Side-chain swaps in a minibinder against a CARD domain-containing protein

The target was a CARD domain-containing protein from Percomorphaceae.

Target sequence: ICCQLLRRVLRFIQSISGPVLSSLLDKLLEKKVITAAEREEADTKHNKSERARCVFDTVYNKGEAAWLQMTKFLREEDPFLCKHLGIETE

Starting minibinder: SKQEVEAAKLRIVDKSNAMMAKAKTAEDVIAVGRVFYRDMLKLVSDPGYRREMERYFQQFKRKVRGSNDLDEMMMIFVNFALDLIVTVDASQ

A model of the two together, with the target as the first chain:
Amino acid sequence: ICCQLLRRVLRFIQSISGPVLSSLLDKLLEKKVITAAEREEADTKHNKSERARCVFDTVYNKGEAAWLQMTKFLREEDPFLCKHLGIETE
Amino acid sequence: SKQEVEAAKLRIVDKSNAMMAKAKTAEDVIAVGRVFYRDMLKLVSDPGYRREMERYFQQFKRKVRGSNDLDEMMMIFVNFALDLIVTVDASQ
Repeated sequence: ICCQLLRRVLRFIQSISGPVLSSLLDKLLEKKVITAAEREEADTKHNKSERARCVFDTVYNKGEAAWLQMTKFLREEDPFLCKHLGIETE
Repeated sequence: SKQEVEAAKLRIVDKSNAMMAKAKTAEDVIAVGRVFYRDMLKLVSDPGYRREMERYFQQFKRKVRGSNDLDEMMMIFVNFALDLIVTVDASQ
């Protein structure tokens, strides 16, 4: 079960483009899923993989509701990425 | 090539998933982590990044040995694996 999480995060890191990641951060901040401080921390990461990991860590630590909000935004922004990752909500 | 490294990372993760499904003890989890570490290390030639990966592996072992909960140990492994994945990516 935990190892399915690892696979999902790897695919997220591998597949998300820089522009899509930036749009995701904008949306998460707009919907108050993350704070301005959390957005700023993510922005300090120059490497895309590190930035994507930072976003994942932030959202995961906030719990299921935050995770569902993130997957909703990904489905809207990049439906092929969401399907590819196996991230689904009802 | 980048495509080859990405495929290797996914294959290494899938191998670790299969091994972790059979893990029952702290030492089982550490054995999975050791295989993951050795496989990921093959993707990195730079000594600095390789030393960083070794530091992550030593920390991982200490954290797993300090835990009494198998679910916690598995999350310790996930965080360790992500540290290595990010380090491999930075080294490329």

All structures and effects described here came from prediction rather than measurement, and real binding may differ.

Trial 1. The first swaps were E6A + D14L. Binder Glu6 had packed against target Gln14 and made a backbone hydrogen bond with it, while binder Asp14 had formed a salt bridge with target Arg7. The predicted verdict on binding was much worse, and the starting design remained the baseline. The variant could not be placed reliably on the target. Losing both acidic side chains may have mattered, but their effects could not be separated.

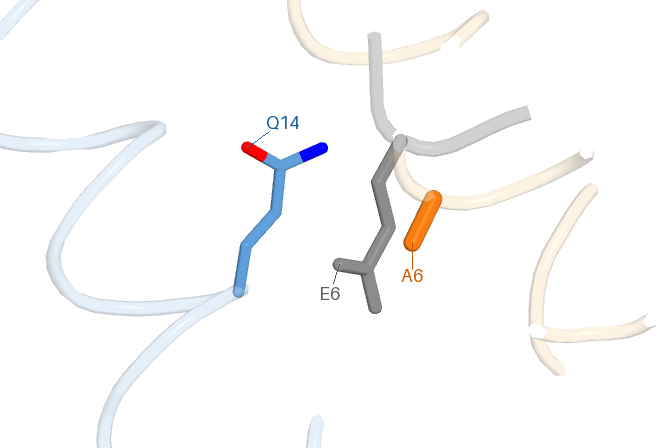
E6A near target Gln14, with the old side chain gray, the new one orange and target residues blue. Throughout, dashed lines are the polar contacts of just the one model drawn; the description keeps to bonds found in a majority of the models.

Trial 2. In A21K + V78F, binder Ala21 had lacked any steady contact, and Val78 had rested on target Cys2. Predicted binding went up, and the pair entered the baseline. Lys21 made no steady contact either, but Phe78 reached target Leu5, Leu6, Val9 and Phe56, while binder Met75 lost target Leu5 and binder Phe77 lost target Leu6. The ring plausibly covered a hydrophobic patch that valine was too short to fill, although neither swap was tested alone.

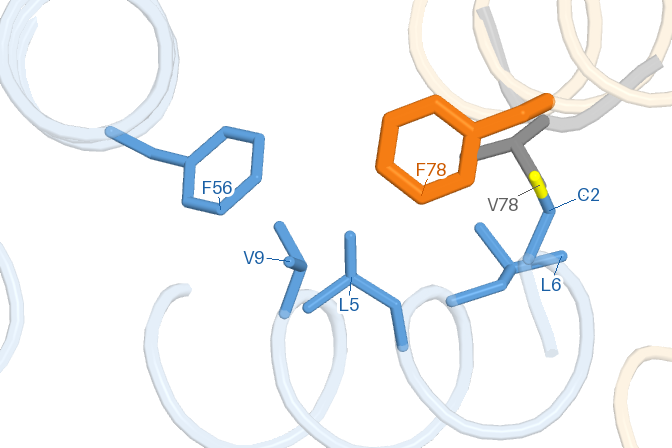
V78F with target Cys2, Leu5, Leu6, Val9 and Phe56.

Trial 3. E6D + K9Q changed binder Glu6, still against target Gln14, and binder Lys9, which had leaned on target Leu10. With these in place, modelled binding was stronger, and both were carried forward. Asp6 preserved the glutamate's contacts, and Gln9 kept target Leu10 while hydrogen bonding to target Gln14. Binder Lys2 gained a hydrogen bond to the Gln14 backbone, and binder Asn79 lost one to target Arg53. Better polar pairing around Gln14 may explain the joint gain.

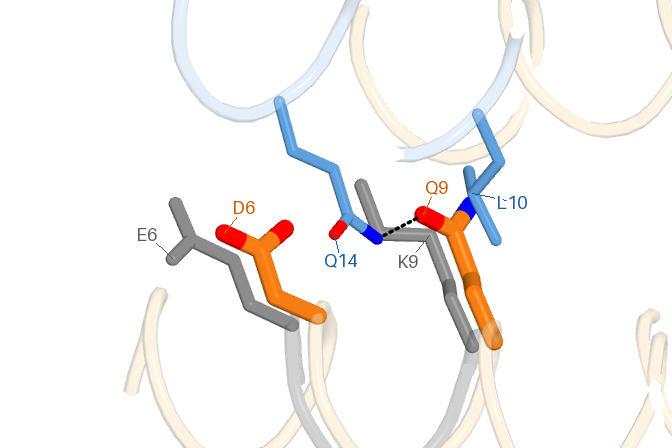
K9Q and E6D with target Leu10 and Gln14.

Trial 4. M74A + L82F replaced binder Met74, which had only grazed target Ile1, and binder Leu82, which had nestled among target Leu6, Val9, Arg53 and Phe56. In the model, the pair left the binder far worse at binding, and it was dropped. Ala74 had no steady partner. Phe82 reached target Ile13 but lost Leu6, and the Lys2 hydrogen bond from the binder disappeared. A rigid ring may have fitted poorly, though the swap at 74 could have contributed.

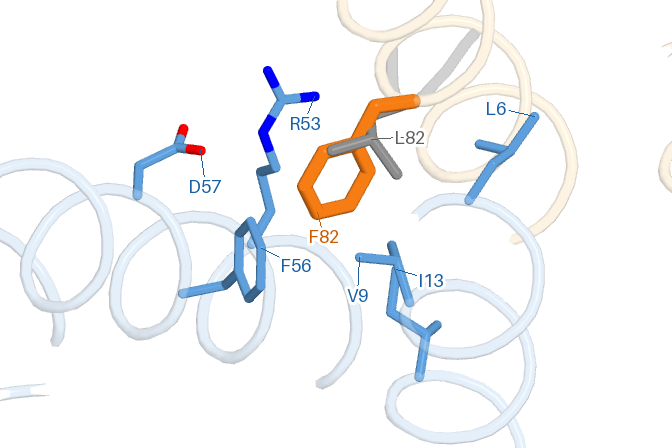
L82F among target Leu6, Val9, Ile13, Arg53 and Phe56.

Trial 5. D14W + N17T altered binder Asp14, the salt-bridge partner of target Arg7, and binder Asn17, which had touched target Cys3 and hydrogen bonded to its backbone. Computed affinity was essentially unaltered, so the baseline stayed. Trp14 lay against Arg7 with a backbone hydrogen bond, and Thr17 touched target Cys3, Leu6 and Arg7, hydrogen bonding to the last. These gains may have offset the lost bonds and the approach of binder Lys21 to the similarly charged Arg7.

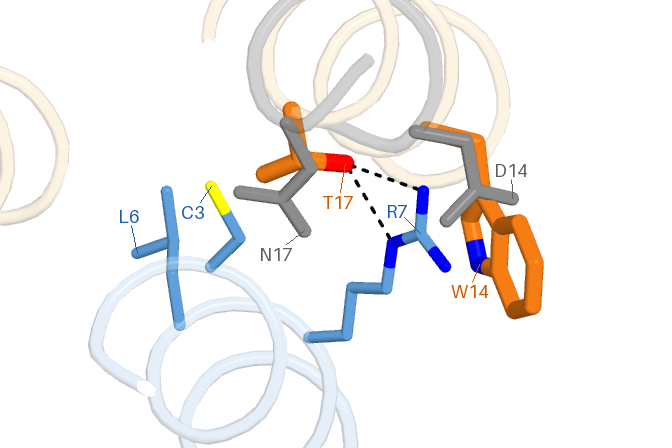
N17T and D14W with target Cys3, Leu6 and Arg7.

Trial 6. Before M75L + V86P, binder Met75 had touched target Ile1, and binder Val86 had sat against target Ser49, Glu50 and Arg53. The variant's predicted binding trailed that of the baseline, and it was set aside. Leu75 lost steady contact, whereas Pro86 kept the valine's partners. Proline cannot donate a backbone hydrogen bond and may have strained the binder's fourth helix, but the lost Ile1 contact was another possible cause.

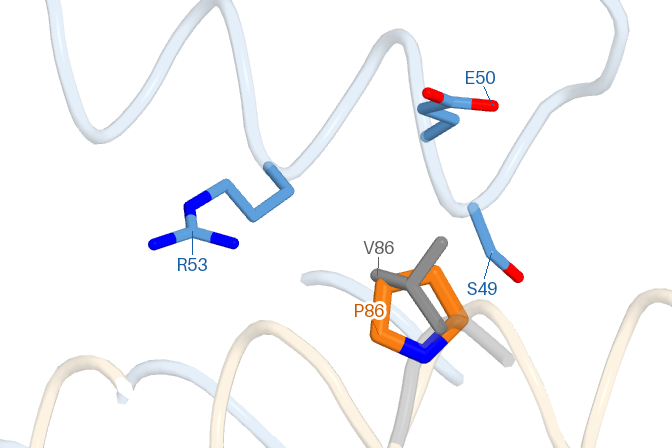
V86P with target Ser49, Glu50 and Arg53.

Trial 7. D6T + L82I exchanged binder Asp6, beside target Gln14, and binder Leu82, in its pocket of target Leu6, Val9, Arg53 and Phe56. The computed verdict was much weaker binding, and neither swap was kept. Thr6 still touched Gln14, but binder positions 6 and 2 both lost their hydrogen bonds to it. Ile82 retained Val9 and Arg53, adding a backbone hydrogen bond with the arginine, but lost Leu6 and Phe56. Either site could have been responsible.

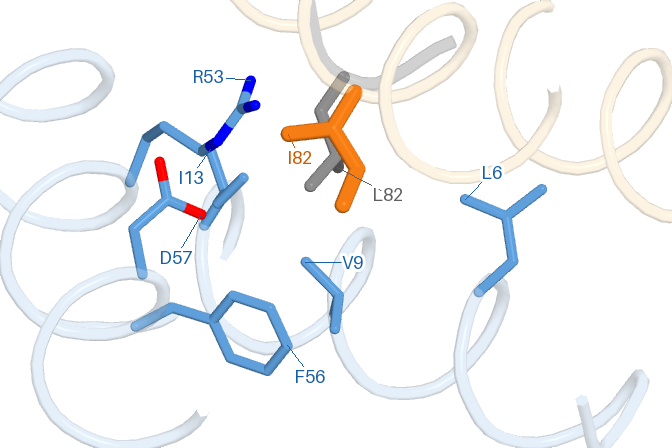
L82I among target Leu6, Val9, Arg53 and Phe56.

Trial 8. L82I was then made alone, changing the same binder leucine between target Leu6, Val9, Arg53 and Phe56. Predicted binding fell far below the baseline, which was retained. Ile82 again touched only Val9 and Arg53, so this swap was enough for a large loss without D6T. Isoleucine matches leucine in size but branches nearer the backbone, which probably kept it from spanning the pocket.

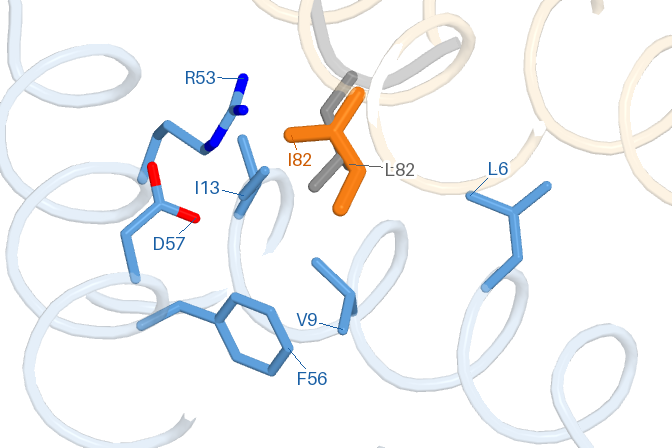
L82I on its own, with target Leu6, Val9, Arg53 and Phe56.

Trial 9. M20W enlarged binder Met20, which had just brushed target Cys3. With tryptophan in place, expected binding was about the same, and the baseline kept methionine. Trp20 also made only glancing contact with Cys3. The position seemed too peripheral for extra hydrophobic surface to be buried against the target.

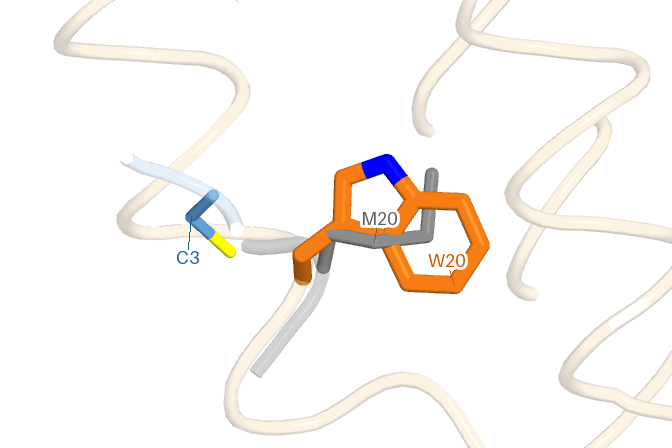
M20W beside target Cys3.

Trial 10. M75L + V86Y revisited binder Met75, on target Ile1, and binder Val86, on target Ser49, Glu50 and Arg53. The model suggested a far poorer binder, and the pair was discarded. Leu75 again had no steady contact, Tyr86 kept only Arg53, and binder Phe78 lost target Phe56. Because trial 6 shared M75L and suffered less, tyrosine appeared less suitable than proline at 86, perhaps because its bulk disturbed the neighbouring packing.

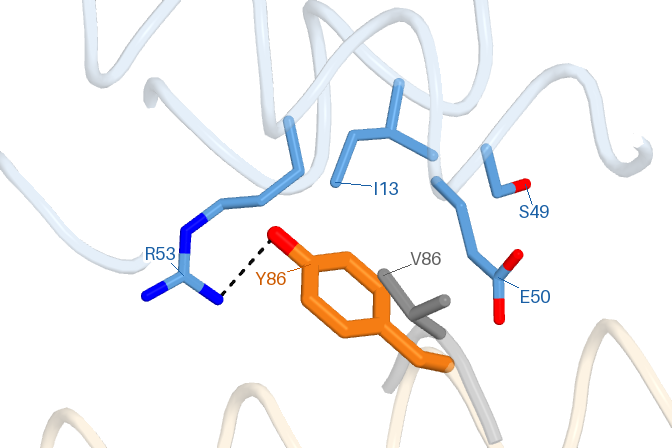
V86Y with target Ile13, Ser49, Glu50 and Arg53.

Trial 11. A90K lengthened binder Ala90, which had scarcely reached Asn47 in a target loop. In silico, the swap raised affinity, and it joined the baseline. Lys90 packed against Asn47, and binder Asp14 added packing to its salt bridge with target Arg7. The longer side chain probably extended the edge of the interface. Its positive charge may also have suited nearby target Glu50, although no salt bridge was seen.

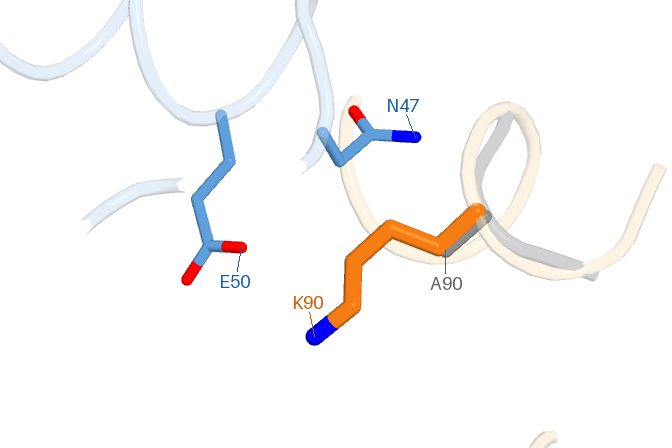
A90K with target Asn47 and Glu50.

Trial 12. In V13A + A81Y, binder Val13 had lain across target Leu6, Arg7 and Leu10, and binder Ala81 had touched target Leu6. Modelled binding fell short of the baseline, so neither swap was adopted. Ala13 merely grazed Leu10. Tyr81 packed against Leu6 and hydrogen bonded to its backbone, but binder Leu82 lost its contact with that residue. Despite some new contacts nearby, moving bulk from one helix to the other apparently did not reproduce the original fit.

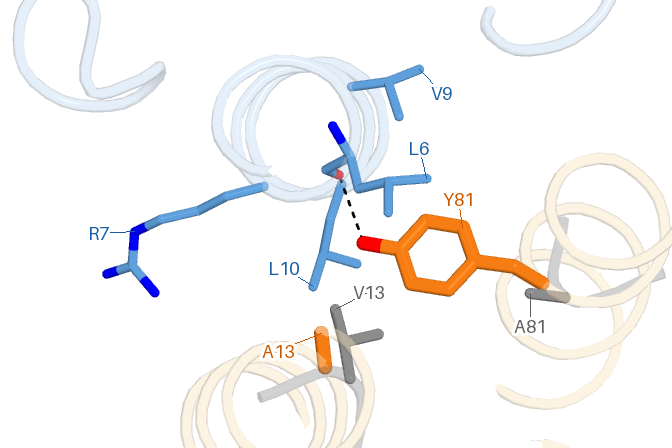
A81Y and V13A with target Leu6, Arg7, Val9 and Leu10.

Trial 13. D6N + D39S neutralized binder Asp6, a partner of target Gln14, and binder Asp39, which had no steady target contact. The predicted verdict on binding was no real change, and the baseline stood. Asn6 kept the packing and backbone hydrogen bond, while Ser39 remained unengaged. Binder Lys2 lost its hydrogen bond, and binder Lys90 touched target Glu50. Negative charge at position 6 therefore seemed unnecessary.

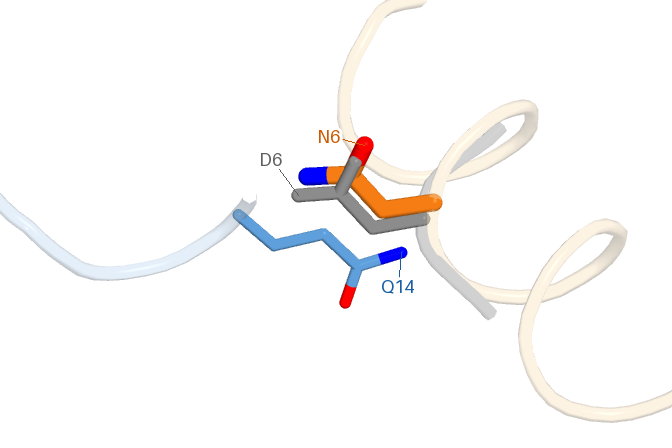
D6N beside target Gln14.

Trial 14. Q9K + A81I restored lysine in place of binder Gln9, which had touched target Leu10 and hydrogen bonded to Gln14, and enlarged binder Ala81, next to target Leu6. Computed binding went down, and the pair was not kept. Lys9 only skimmed the glutamine's partners, and Ile81 found nothing beyond Leu6. Binder Lys2 and Asn17 lost their hydrogen bonds, and binder Val13 lost target Arg7. Either swap might have loosened the binder's first helix from the target.

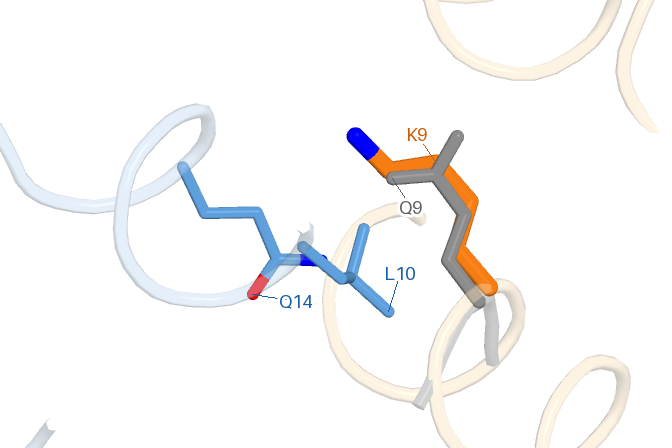
Q9K with target Leu10 and Gln14.

Trial 15. A81W changed only binder Ala81, whose methyl group had rested on target Leu6. With this swap, predicted binding was far weaker, and alanine stayed. Trp81 reached target Leu6, Val9 and Leu10, but binder Val13 lost target Leu6 and Arg7, and binder Gln9 lost its hydrogen bond to target Gln14. The indole probably crowded out the first helix. Broader contact by a single residue did not mean a better interface.

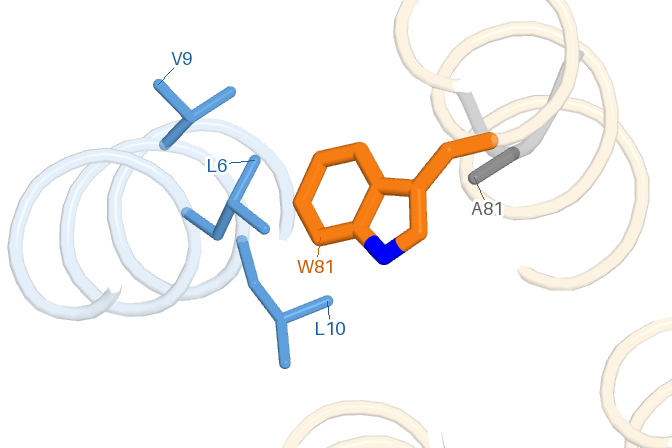
A81W with target Leu6, Val9 and Leu10.

Trial 16. D14S shortened binder Asp14, which had both packed against target Arg7 and formed a salt bridge with it. In the model, the binder was no better or worse at binding, and the baseline kept aspartate. Ser14 made no steady contact. As trial 5 had suggested, the salt bridge seemed dispensable, perhaps because water competes well for such charges.

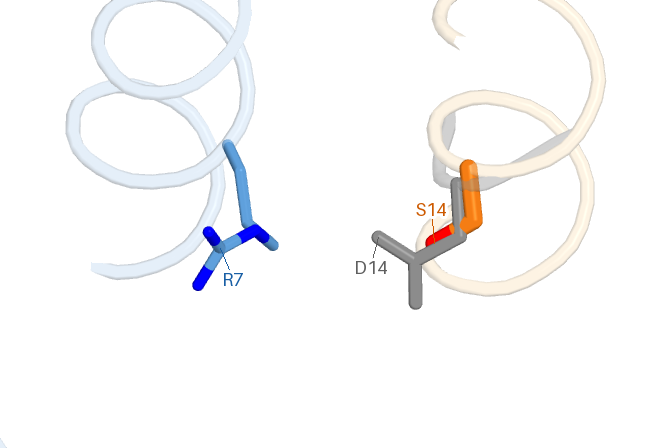
D14S beside target Arg7.

Trial 17. K2Y + F77L replaced binder Lys2, hydrogen bonded to the backbone of target Gln14, and binder Phe77, in faint contact with target Leu6. Expected affinity hardly moved, and the swaps were not taken up. Neither Tyr2 nor Leu77 touched the target steadily. Both original contacts were probably minor, so the loss of the Lys2 bond was unlikely to explain the earlier declines.

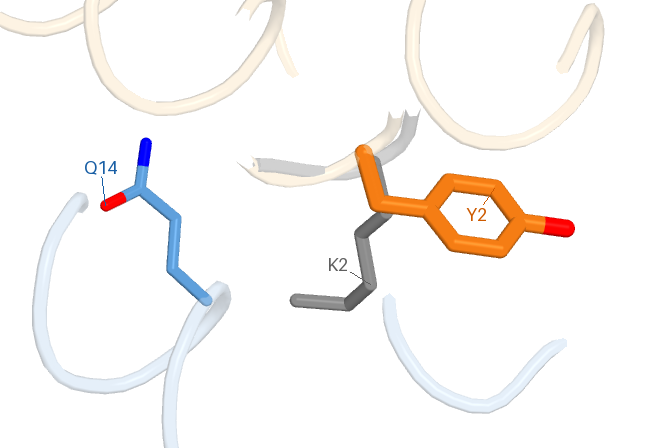
K2Y near target Gln14.

Trial 18. Before L10I + A81F, binder Leu10 had spanned target Arg7, Leu10 and Arg11, and binder Ala81 had met target Leu6. The variant's modelled binding lagged behind the baseline, which was unchanged. Ile10 lost Arg7, and Phe81 added target Val9. Binder Leu82 lost target Leu6, and binder Gln9 lost its hydrogen bond. This resembled the apparent crowding by other large residues at 81, though isoleucine may have shared the cost.

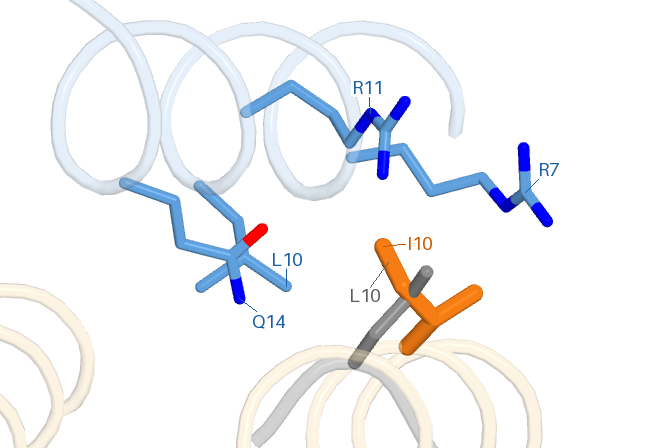
L10I with target Arg7, Leu10, Arg11 and Gln14.

Trial 19. L82W placed an indole where binder Leu82 had contacted target Leu6, Val9, Arg53 and Phe56. The predicted verdict was far worse binding, and leucine was retained. Trp82 touched target Val9, Ile13 and Phe56 but lost Leu6 and Arg53, while binder Lys2 and Gln9 lost their holds on the target. Like phenylalanine and isoleucine, tryptophan failed to keep Leu6, suggesting that this pocket selected for shape as well as hydrophobicity.

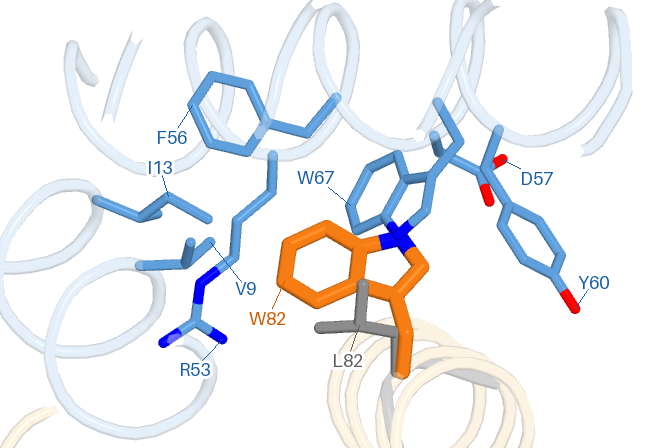
L82W, with the old binder laid onto the new pose, among target Val9, Ile13, Arg53, Phe56, Tyr60 and Trp67.

The best design was the baseline established in trial 11, carrying E6D + K9Q + A21K + V78F + A90K. It was predicted to bind far better than the starting design, with a confidently modelled interface.

Final sequence: SKQEVDAAQLRIVDKSNAMMKKAKTAEDVIAVGRVFYRDMLKLVSDPGYRREMERYFQQFKRKVRGSNDLDEMMMIFFNFALDLIVTVDKSQ

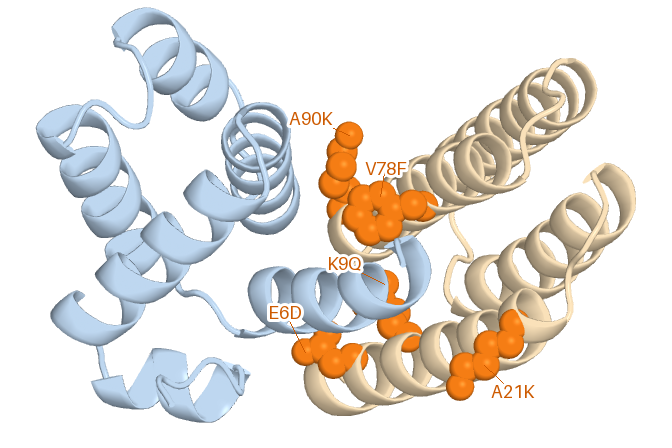
The final complex, with the target pale blue, the binder pale orange and side chains that differ from the start as orange spheres.

The predictions favored a binder whose first and fourth helices fitted closely around target Leu6 and its neighbours. At the centre, they favored leucine at binder position 82 and a small alanine at 81. The best design also had an aromatic ring at 78 toward target Leu5 and Phe56, and aliphatic Leu10, Val13 and Val86, although these positions were only varied in pairs.

At the edges, the predictions favored polar side chains: aspartate or asparagine at binder position 6 and glutamine at 9, both facing target Gln14, and lysine at 90 reaching target Asn47. Binder positions 2, 14, 20, 39 and 77 tolerated the replacements tried in the later baselines. The changes to avoid were reshaping Leu82, adding bulk at 81, and probably placing proline or tyrosine at 86, since new contacts were of little predicted value when they came at the expense of the existing fit.